An exposed helical phenylalanine, flanked by methionines and ringed by polar and charged side chains, marked the binding site on the target, large ribosomal subunit protein bL17.

Target sequence: MPGTRKLGRTSDQRKAMLRAMVTFLLENGKIETTVTRAKEVAAMTEKMITLGKSSELHSKRQVFAYVTKEAVAKKLFDEIAPKYADRKGGYTKIIKIGPRRGDAAEMAIIQLV

Starting binder, a 63-residue miniprotein: PLSPEERAARLMRIAKGLPPKDIAGLFRVVIIAFHHAEESDDDELFATYLEIVRIASKKLRQN

Predicted structure:
């Protein structure tokens, strides 16, 4: 008899959520989440922007594989990354907005600079 | 206070009812949906909140 798996969020669900958040941030320029999640989203978004500045095929493949919408990936290469050609990182800003009601998690807004 | 299931159902109704031109409302729906998806221990609720994000994002693209 096969064992019952634990219920709850899997590593795959956590990765899917992060991809959706990064894609949304690139498309819309801002997103609100917990400070802990904001740091993860910011780090990955800056990695995508760095890849978007590259003309290499490997960089394009990585971006198109990660970003969930082709149109957003094209926007990254055509519009977003070129804005940061002269900047060495720091493409996002995290603004802490205090604890949320309920669990008192520290919340933040992430914006593209 | 609403149960987790009632909270998800209400947010789904809001997302489906918002016109595409209500950009601020759609952004708020997405923010709330991500918060609840992160907190959910239930696979069905997690999937529901990501579907809410999909619906709101599709409407945002219509602008």
């Amino acid at each position: 008899m096969p064992g019952t798996r634990k219920l709850g969020r899997t590593s795959d669900q956590r990765k899917a959520m992060l991809r959706a958040m990064v894609t949304f941030l690139l498309e819309n320029g801002k997103i609100e989440t917990t400070v802990t999640r904001a740091k993860e989203v910011a780090a990955m978004t800056e990695k995508m922007i760095t890849l978007g500045k590259s003309s290499e095929l490997h960089s394009k493949r990585q971006v198109f594989a990660y970003v969930t919408k082709e149109a957003v990936a094209k926007k990254l290469f055509d519009e977003i990354a070129p804005k940061y050609a002269d900047r060495k990182g720091g493409y996002t800003k995290i603004i802490k907005i205090g604890p949320r009601r309920g669990d008192a998690a520290e919340m933040a807004i992430i914006q593209l600079v | 206070p609403l149960s987790p299931e009632e909270r998800a159902a209400r947010l789904m109704r809001i997302a489906k009812g918002l016109p595409p031109k209500d950009i601020a409302g759609l952004f708020r729906v997405v923010i709330i949906a991500f918060h609840h998806a992160e907190e959910s221990d239930d696979d069905e609720l997690f999937a529901t909140y990501l579907e809410i994000v999909r619906i709101a994002s599709k409407k945002l693209r219509q602008n």

All structures were computed, and every effect on binding was a prediction drawn from them rather than a measurement.

At the start, the binder's second and third helices gathered Phe27, Val30 and Leu60 around target Phe24. Binder Phe34 covered the neighbouring hydrophobic patch, and binder Glu38 formed a salt bridge with target Arg37. Each variant was compared with its parent, the best design up to that point.

The first variant combined V30I and R61K. Binder Val30 had rested on target Phe24, and Arg61 had lain near the like-charged target Lys69. With both swapped in, the design ended up a weaker predicted binder. No reliable pose emerged. The extra methyl group at position 30 may have crowded the target's ring, but the changes were not tested separately.

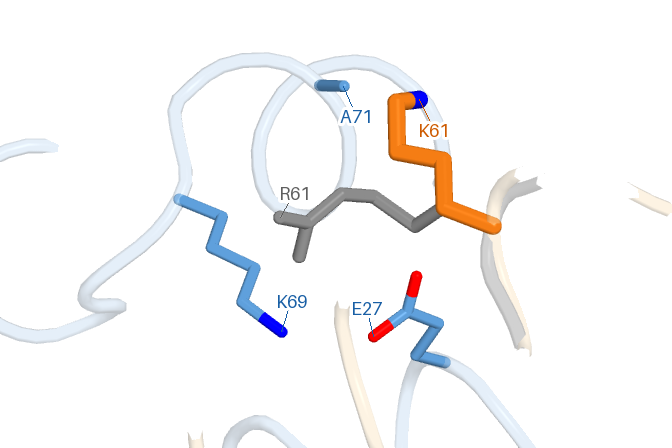
R61K laid onto the parent's pose, with the old side chain gray, the new one orange and target Glu27, Lys69 and Ala71 blue. In every panel, a dashed line is a polar contact in that particular model; the description keeps to bonds found in a majority of the models.

S40Y replaced a binder loop serine whose backbone hydrogen-bonded to target Arg9. If this change were made, binding would be expected to suffer. The variant could not be placed with confidence. Because the original bond used the backbone, the ring may have acted indirectly by distorting the loop.

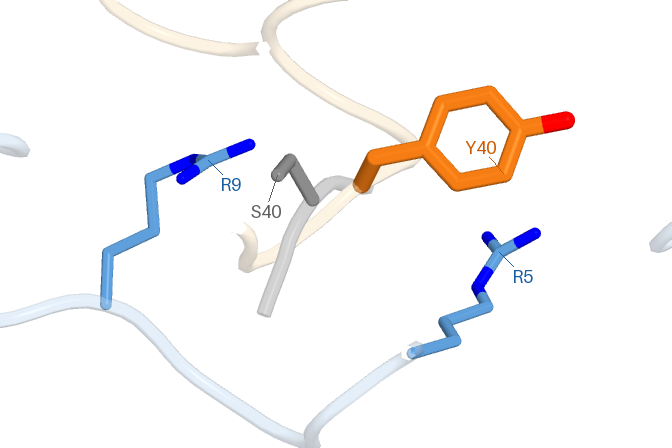
S40Y with target Arg5 and Arg9.

F34Y and S40W altered the same loop serine together with binder Phe34, which had lain against target Met17, Ala20, Met21 and Ile31. The variant was predicted to lose much of its affinity, and its pose was uncertain. Burying a hydroxyl among nonpolar side chains is generally costly, although the bulky tryptophan could also have been responsible.

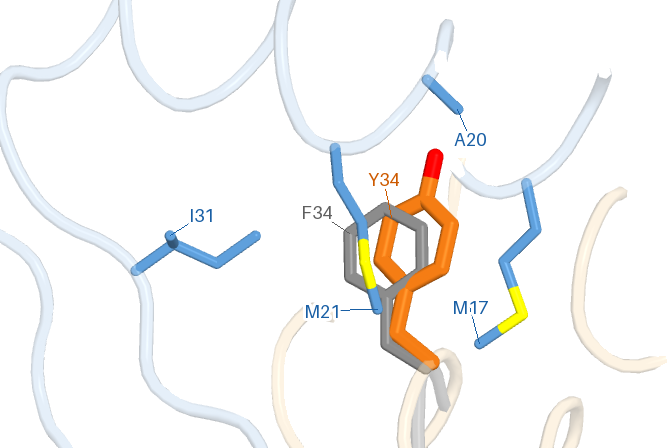
F34Y laid onto the parent's pose, with target Met17, Ala20, Met21 and Ile31.

E39Q and F46L changed binder Glu39, which had no stable target contact, and Phe46, which leaned on target Gln13. The swap left predicted binding about level with the parent's, and the parent was retained. Leu46 still met target Gln13, Gln39 remained free, and binder His35 gained a hydrogen bond to target Arg100. Leucine appeared an adequate substitute for the ring in this setting.

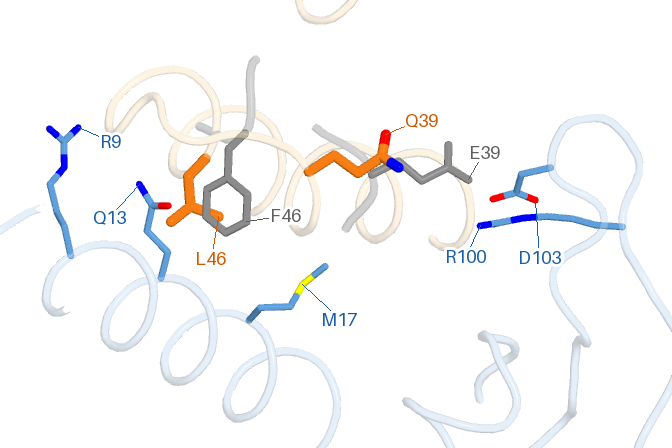
F46L and E39Q with target Arg9, Gln13, Met17, Arg100 and Asp103.

F46D and L60I both fell in the binder's third helix, where Phe46 had touched target Gln13 and Leu60 target Phe24. Were both made, binding would probably be compromised, according to the prediction. No dependable pose was obtained. A charge in place of the ring, or a branch close to the helix backbone, could each have disturbed the packing.

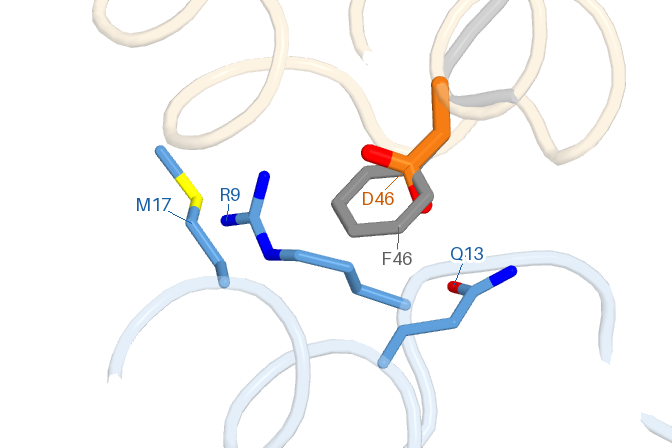
F46D laid onto the parent's pose, with target Arg9, Gln13 and Met17.

E39I and F46W made the binder's uncontacted Glu39 hydrophobic and enlarged the ring that met target Gln13. This variant was computed to lose affinity. Its placement was unresolved, so overcrowding by tryptophan remained only one possible explanation.

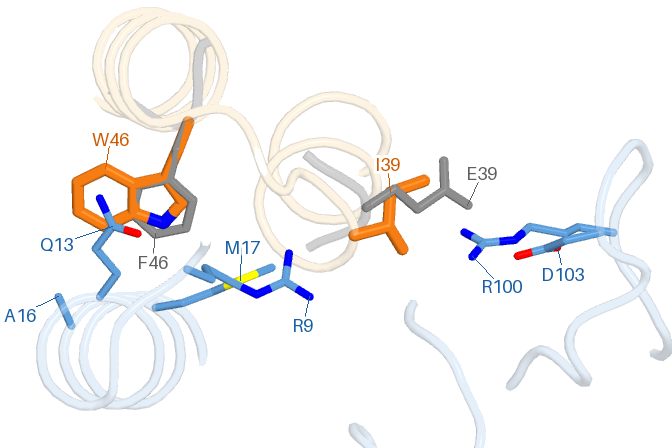
F46W and E39I laid onto the parent's pose, near target Gln13, Ala16, Met17, Arg100 and Asp103.

E39P and L60F replaced the same glutamate, in the binder's second helix, and the leucine lying on target Phe24. With these in place, the design became a far weaker predicted binder, with no trustworthy pose. Proline can disrupt a helix, and phenylalanine may not have fitted the leucine's space.

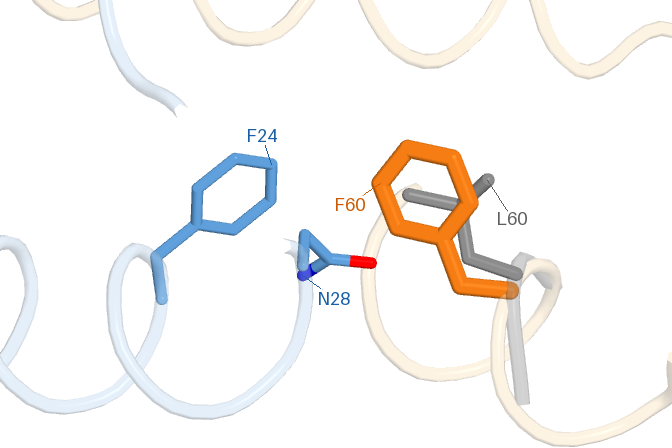
L60F laid onto the parent's pose, with target Phe24 and Asn28.

S40T and K58D changed the loop serine bonded to target Arg9 and a third-helix lysine that had no lasting target contact. If both were made, binding would be expected to improve greatly, and this variant became the parent. Asp58 formed a salt bridge with target Lys69, whereas Thr40 only grazed target Gln13. Binder His35 and Ser57 gained hydrogen bonds to target Arg100 and Glu27, respectively. Reversing the charge near a target lysine offered the simplest explanation, although neither change was isolated.

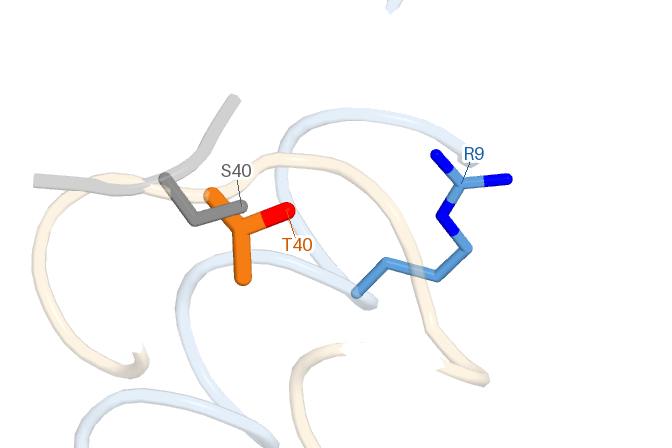
S40T with target Arg9.

D43S and R61K came next. In the new parent, binder Asp43 made a salt bridge with target Arg9 and a hydrogen bond to target Gln13, while Arg61 brushed target Glu27 and Ala71. The variant was predicted to gain affinity, and both changes were carried forward. Ser43 made only light contact with target Gln13, as did Lys61 with target Glu27, and binder Phe27 regained its packing against target Asn28. With polar bonds lost, the contacts did not readily explain the gain.

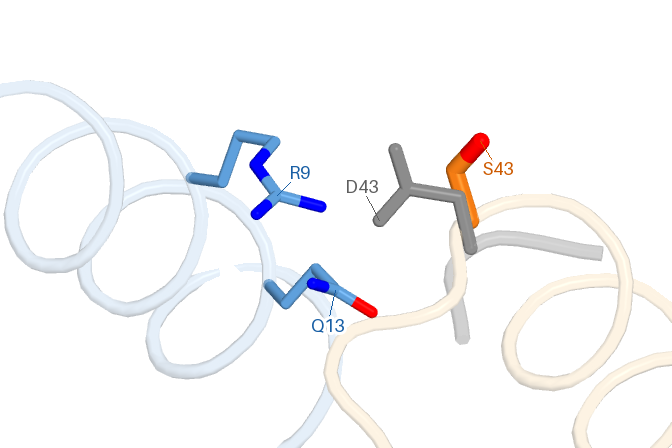
D43S with target Arg9 and Gln13.

S57Q lengthened a third-helix serine that sat against target Phe24 and hydrogen-bonded to target Glu27 and Asn28. Swapping in glutamine gave a much weaker binder in the model. Gln57 kept the contact with the ring but made neither hydrogen bond, suggesting that the short serine held its polar group at just the distance these partners required.

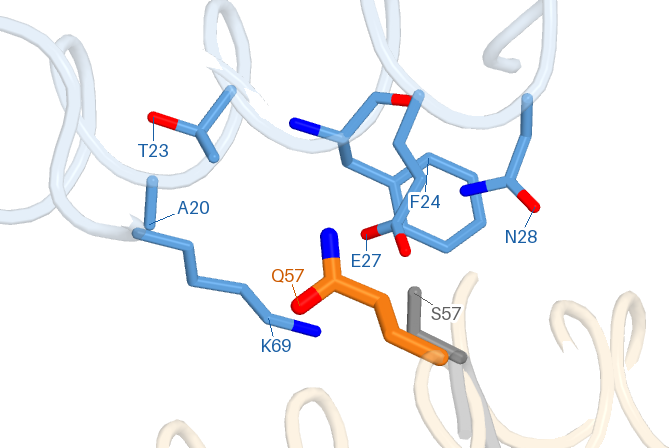
S57Q with target Phe24, Glu27, Asn28 and their neighbours.

F46A removed a binder ring that by now lay across target Gln13, Ala16 and Met17. If it were made, predicted binding would be severely compromised. The binder took a different pose, in which Ala46 scarcely reached target Lys6. A methyl group was apparently too small to hold this part of the binder on the target helix.

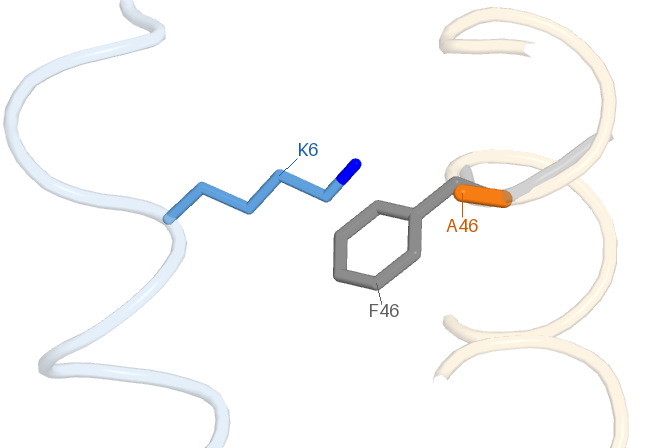
F46A with target Lys6, the parent laid onto the new pose.

I31D and F46Q put polar groups in place of binder Ile31, which rested on target Glu32, and of the same Phe46 ring. The variant was predicted to lose a great deal of affinity, and no pose was well supported. Asp31 may have been repelled by the target glutamate, while glutamine probably gave up hydrophobic packing.

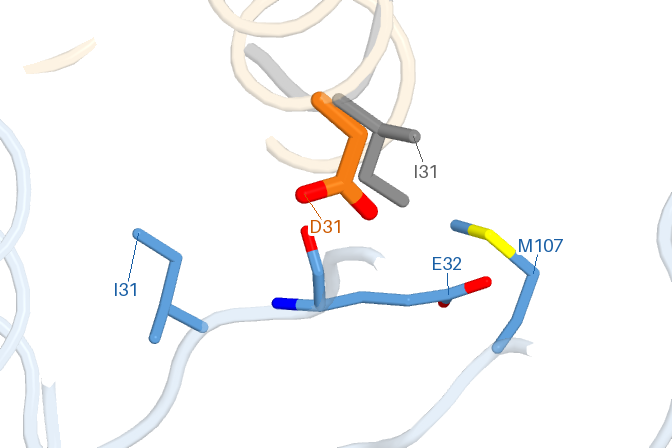
I31D laid onto the parent's pose, with target Ile31, Glu32 and Met107.

F46D was then examined alone, again replacing the ring on target Gln13, Ala16 and Met17. With aspartate swapped in, the design ended up a far weaker predicted binder. The pose shifted, and Asp46 paired with target Arg9. That salt bridge evidently did not make up for the lost nonpolar surface.

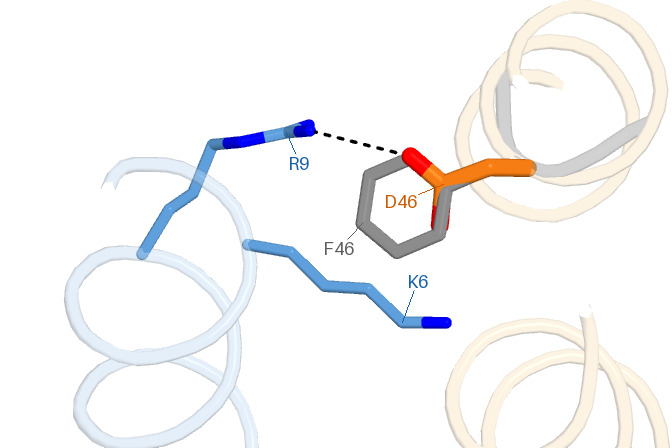
F46D with target Lys6 and Arg9, the parent laid onto the new pose.

H35E and S57D introduced two acids. Binder His35 had packed against and hydrogen-bonded to target Arg100, and Ser57 had engaged target Phe24, Glu27 and Asn28. Were both made, binding would be expected to fall sharply. Glu35 formed a salt bridge with target Arg100, and Asp57 formed one with target Lys69 while keeping the ring and asparagine contacts. However, Asp57 now faced the negative target Glu27, and binder Lys61 approached the positive target Lys69. Repulsion and the cost of stripping water from the acids may have outweighed the new pairs.

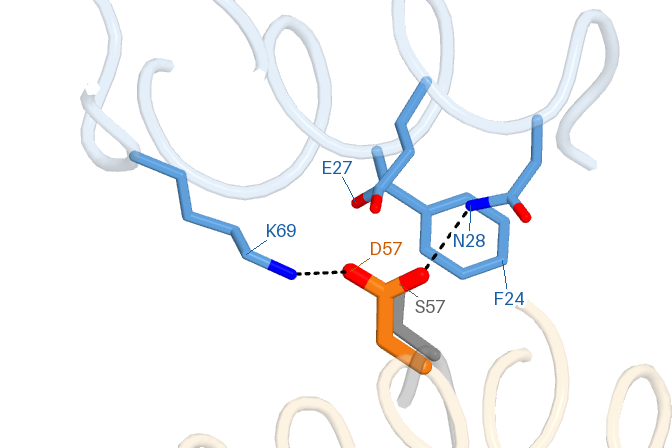
S57D with target Phe24, Glu27, Asn28 and Lys69.

V30Y placed an aromatic side chain where the binder's valine met target Phe24. The variant was computed to lose affinity heavily and had no reliable pose. Together with the earlier variant containing V30I, this suggested little spare room beside the target's ring.

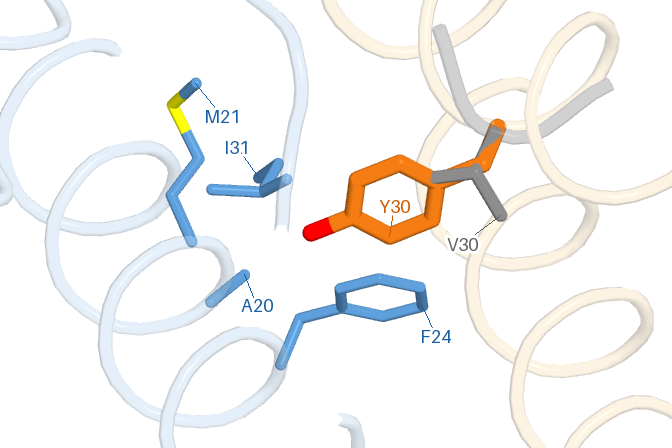
V30Y with target Ala20, Met21, Phe24 and Ile31.

I31T exchanged the binder isoleucine lying on target Glu32 for a smaller, polar residue with similar branching. This swap produced a much stronger predicted binder, which became the parent. Thr31 still packed against the glutamate, binder Leu60 gained contact with target Asn28, and binder Asp58 came near the like-charged target Glu27. A small, uncharged hydroxyl side chain plausibly suited the acidic neighbour better than a hydrocarbon, although the contacts did not explain the size of the gain.

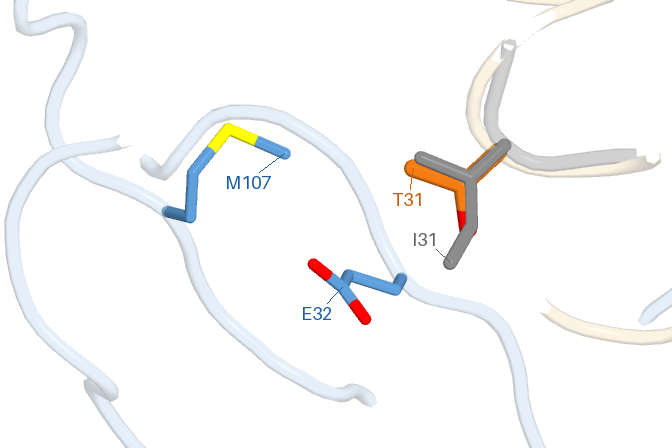
I31T with target Glu32 and Met107.

T31N and F46L replaced that threonine on target Glu32 and the ring spanning target Gln13, Ala16 and Met17. If both were made, modelled binding would be greatly weakened. Asn31 kept its packing and added a hydrogen bond to target Glu32, but Leu46 reached only target Gln13. The binder also lost a backbone hydrogen bond from Thr40 to target Gln13 and the contact of Leu60 with target Asn28. Leucine had been tolerated earlier, when Phe46 covered less of the target, so it may have cost more here, but an effect of Asn31 could not be excluded.

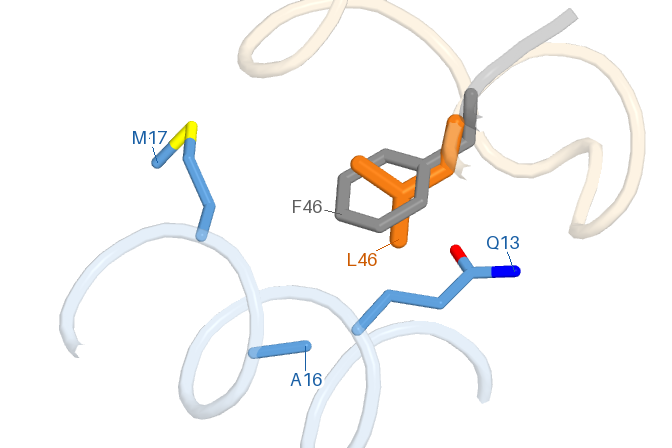
F46L with target Gln13, Ala16 and Met17.

F46R and D58G removed the same ring and the binder aspartate that paired with target Lys69 near target Glu27. The variant was predicted to suffer a large loss of affinity. In its altered pose, Arg46 lay against target Leu7 and Gly58 had no steady partner. Lost packing, the missing salt bridge and glycine's tendency to loosen helices could all have contributed.

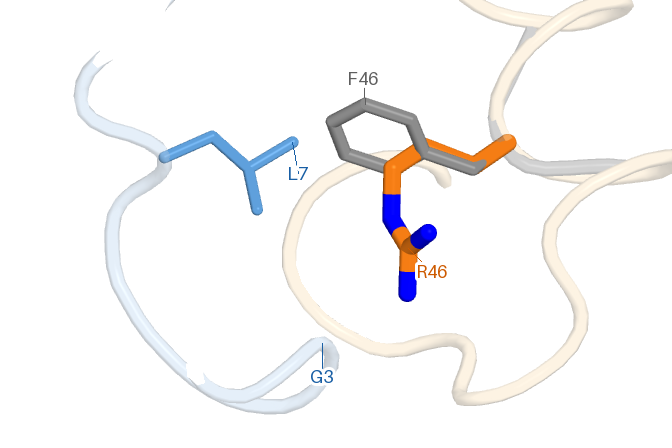
F46R with target Gly3 and Leu7, the parent laid onto the new pose.

F27R and F34I changed two rings on the binder's second helix. Phe27 had contacted target Phe24, Asn28 and Lys30, and Phe34 had covered target Met17, Ala20, Met21, Phe24 and Ile31. With both swapped in, predicted binding ended up far weaker. Arg27 retained only the like-charged target Lys30, Ile34 no longer reached target Ala20 or Phe24, and binder Thr40 lost its backbone bond to target Gln13. Thinner packing and charge repulsion were both likely causes.

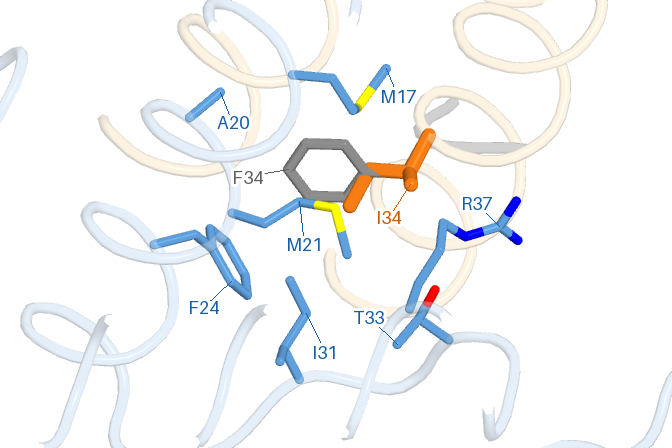
F34I with target Met17, Ala20, Met21, Phe24, Ile31 and their neighbours.

The best design overall was the I31T variant, which also carried S40T, D43S, K58D and R61K. It was predicted to bind far better than the start, and its interface was modelled with confidence.

Final sequence: PLSPEERAARLMRIAKGLPPKDIAGLFRVVTIAFHHAEETDDSELFATYLEIVRIASDKLKQN

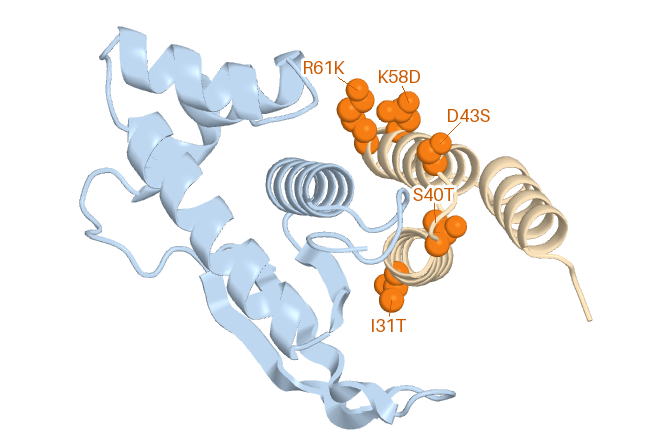
The final complex, with the target pale blue, the binder pale orange and the side chains that differ from the start as orange spheres.

The predictions favored a closely fitted hydrophobic core. Binder Phe27, Val30, Val53 and Leu60 surrounded target Phe24, Phe34 covered the methionine patch, Leu50 met target Ala20, and Phe46 spanned target Gln13, Ala16 and Met17. Nothing tried improved on phenylalanine at binder positions 27, 34 and 46, valine at 30 or leucine at 60, although many of the alternatives came paired with other changes.

Around that core, the predictions favored small, neutral polar side chains, notably Thr31 against target Glu32 and Ser57 bonded to target Glu27 and Asn28. The best design also had compact residues at binder positions 40 and 43. It met the target's basic rim with His35 on target Arg100 and with the acids Glu38, Asp41 and Asp58 on target Arg37, Lys6 and Lys69, respectively. Predicted binding was poorer in variants with added bulk at binder position 30, aromatics at 40, proline at 39, a tiny, polar or oversized residue at 46, a longer side chain at 57, or acids at 31 or 57 facing the target's glutamates. New salt bridges were not favored when they came at the expense of core packing or a well-placed hydrogen bond.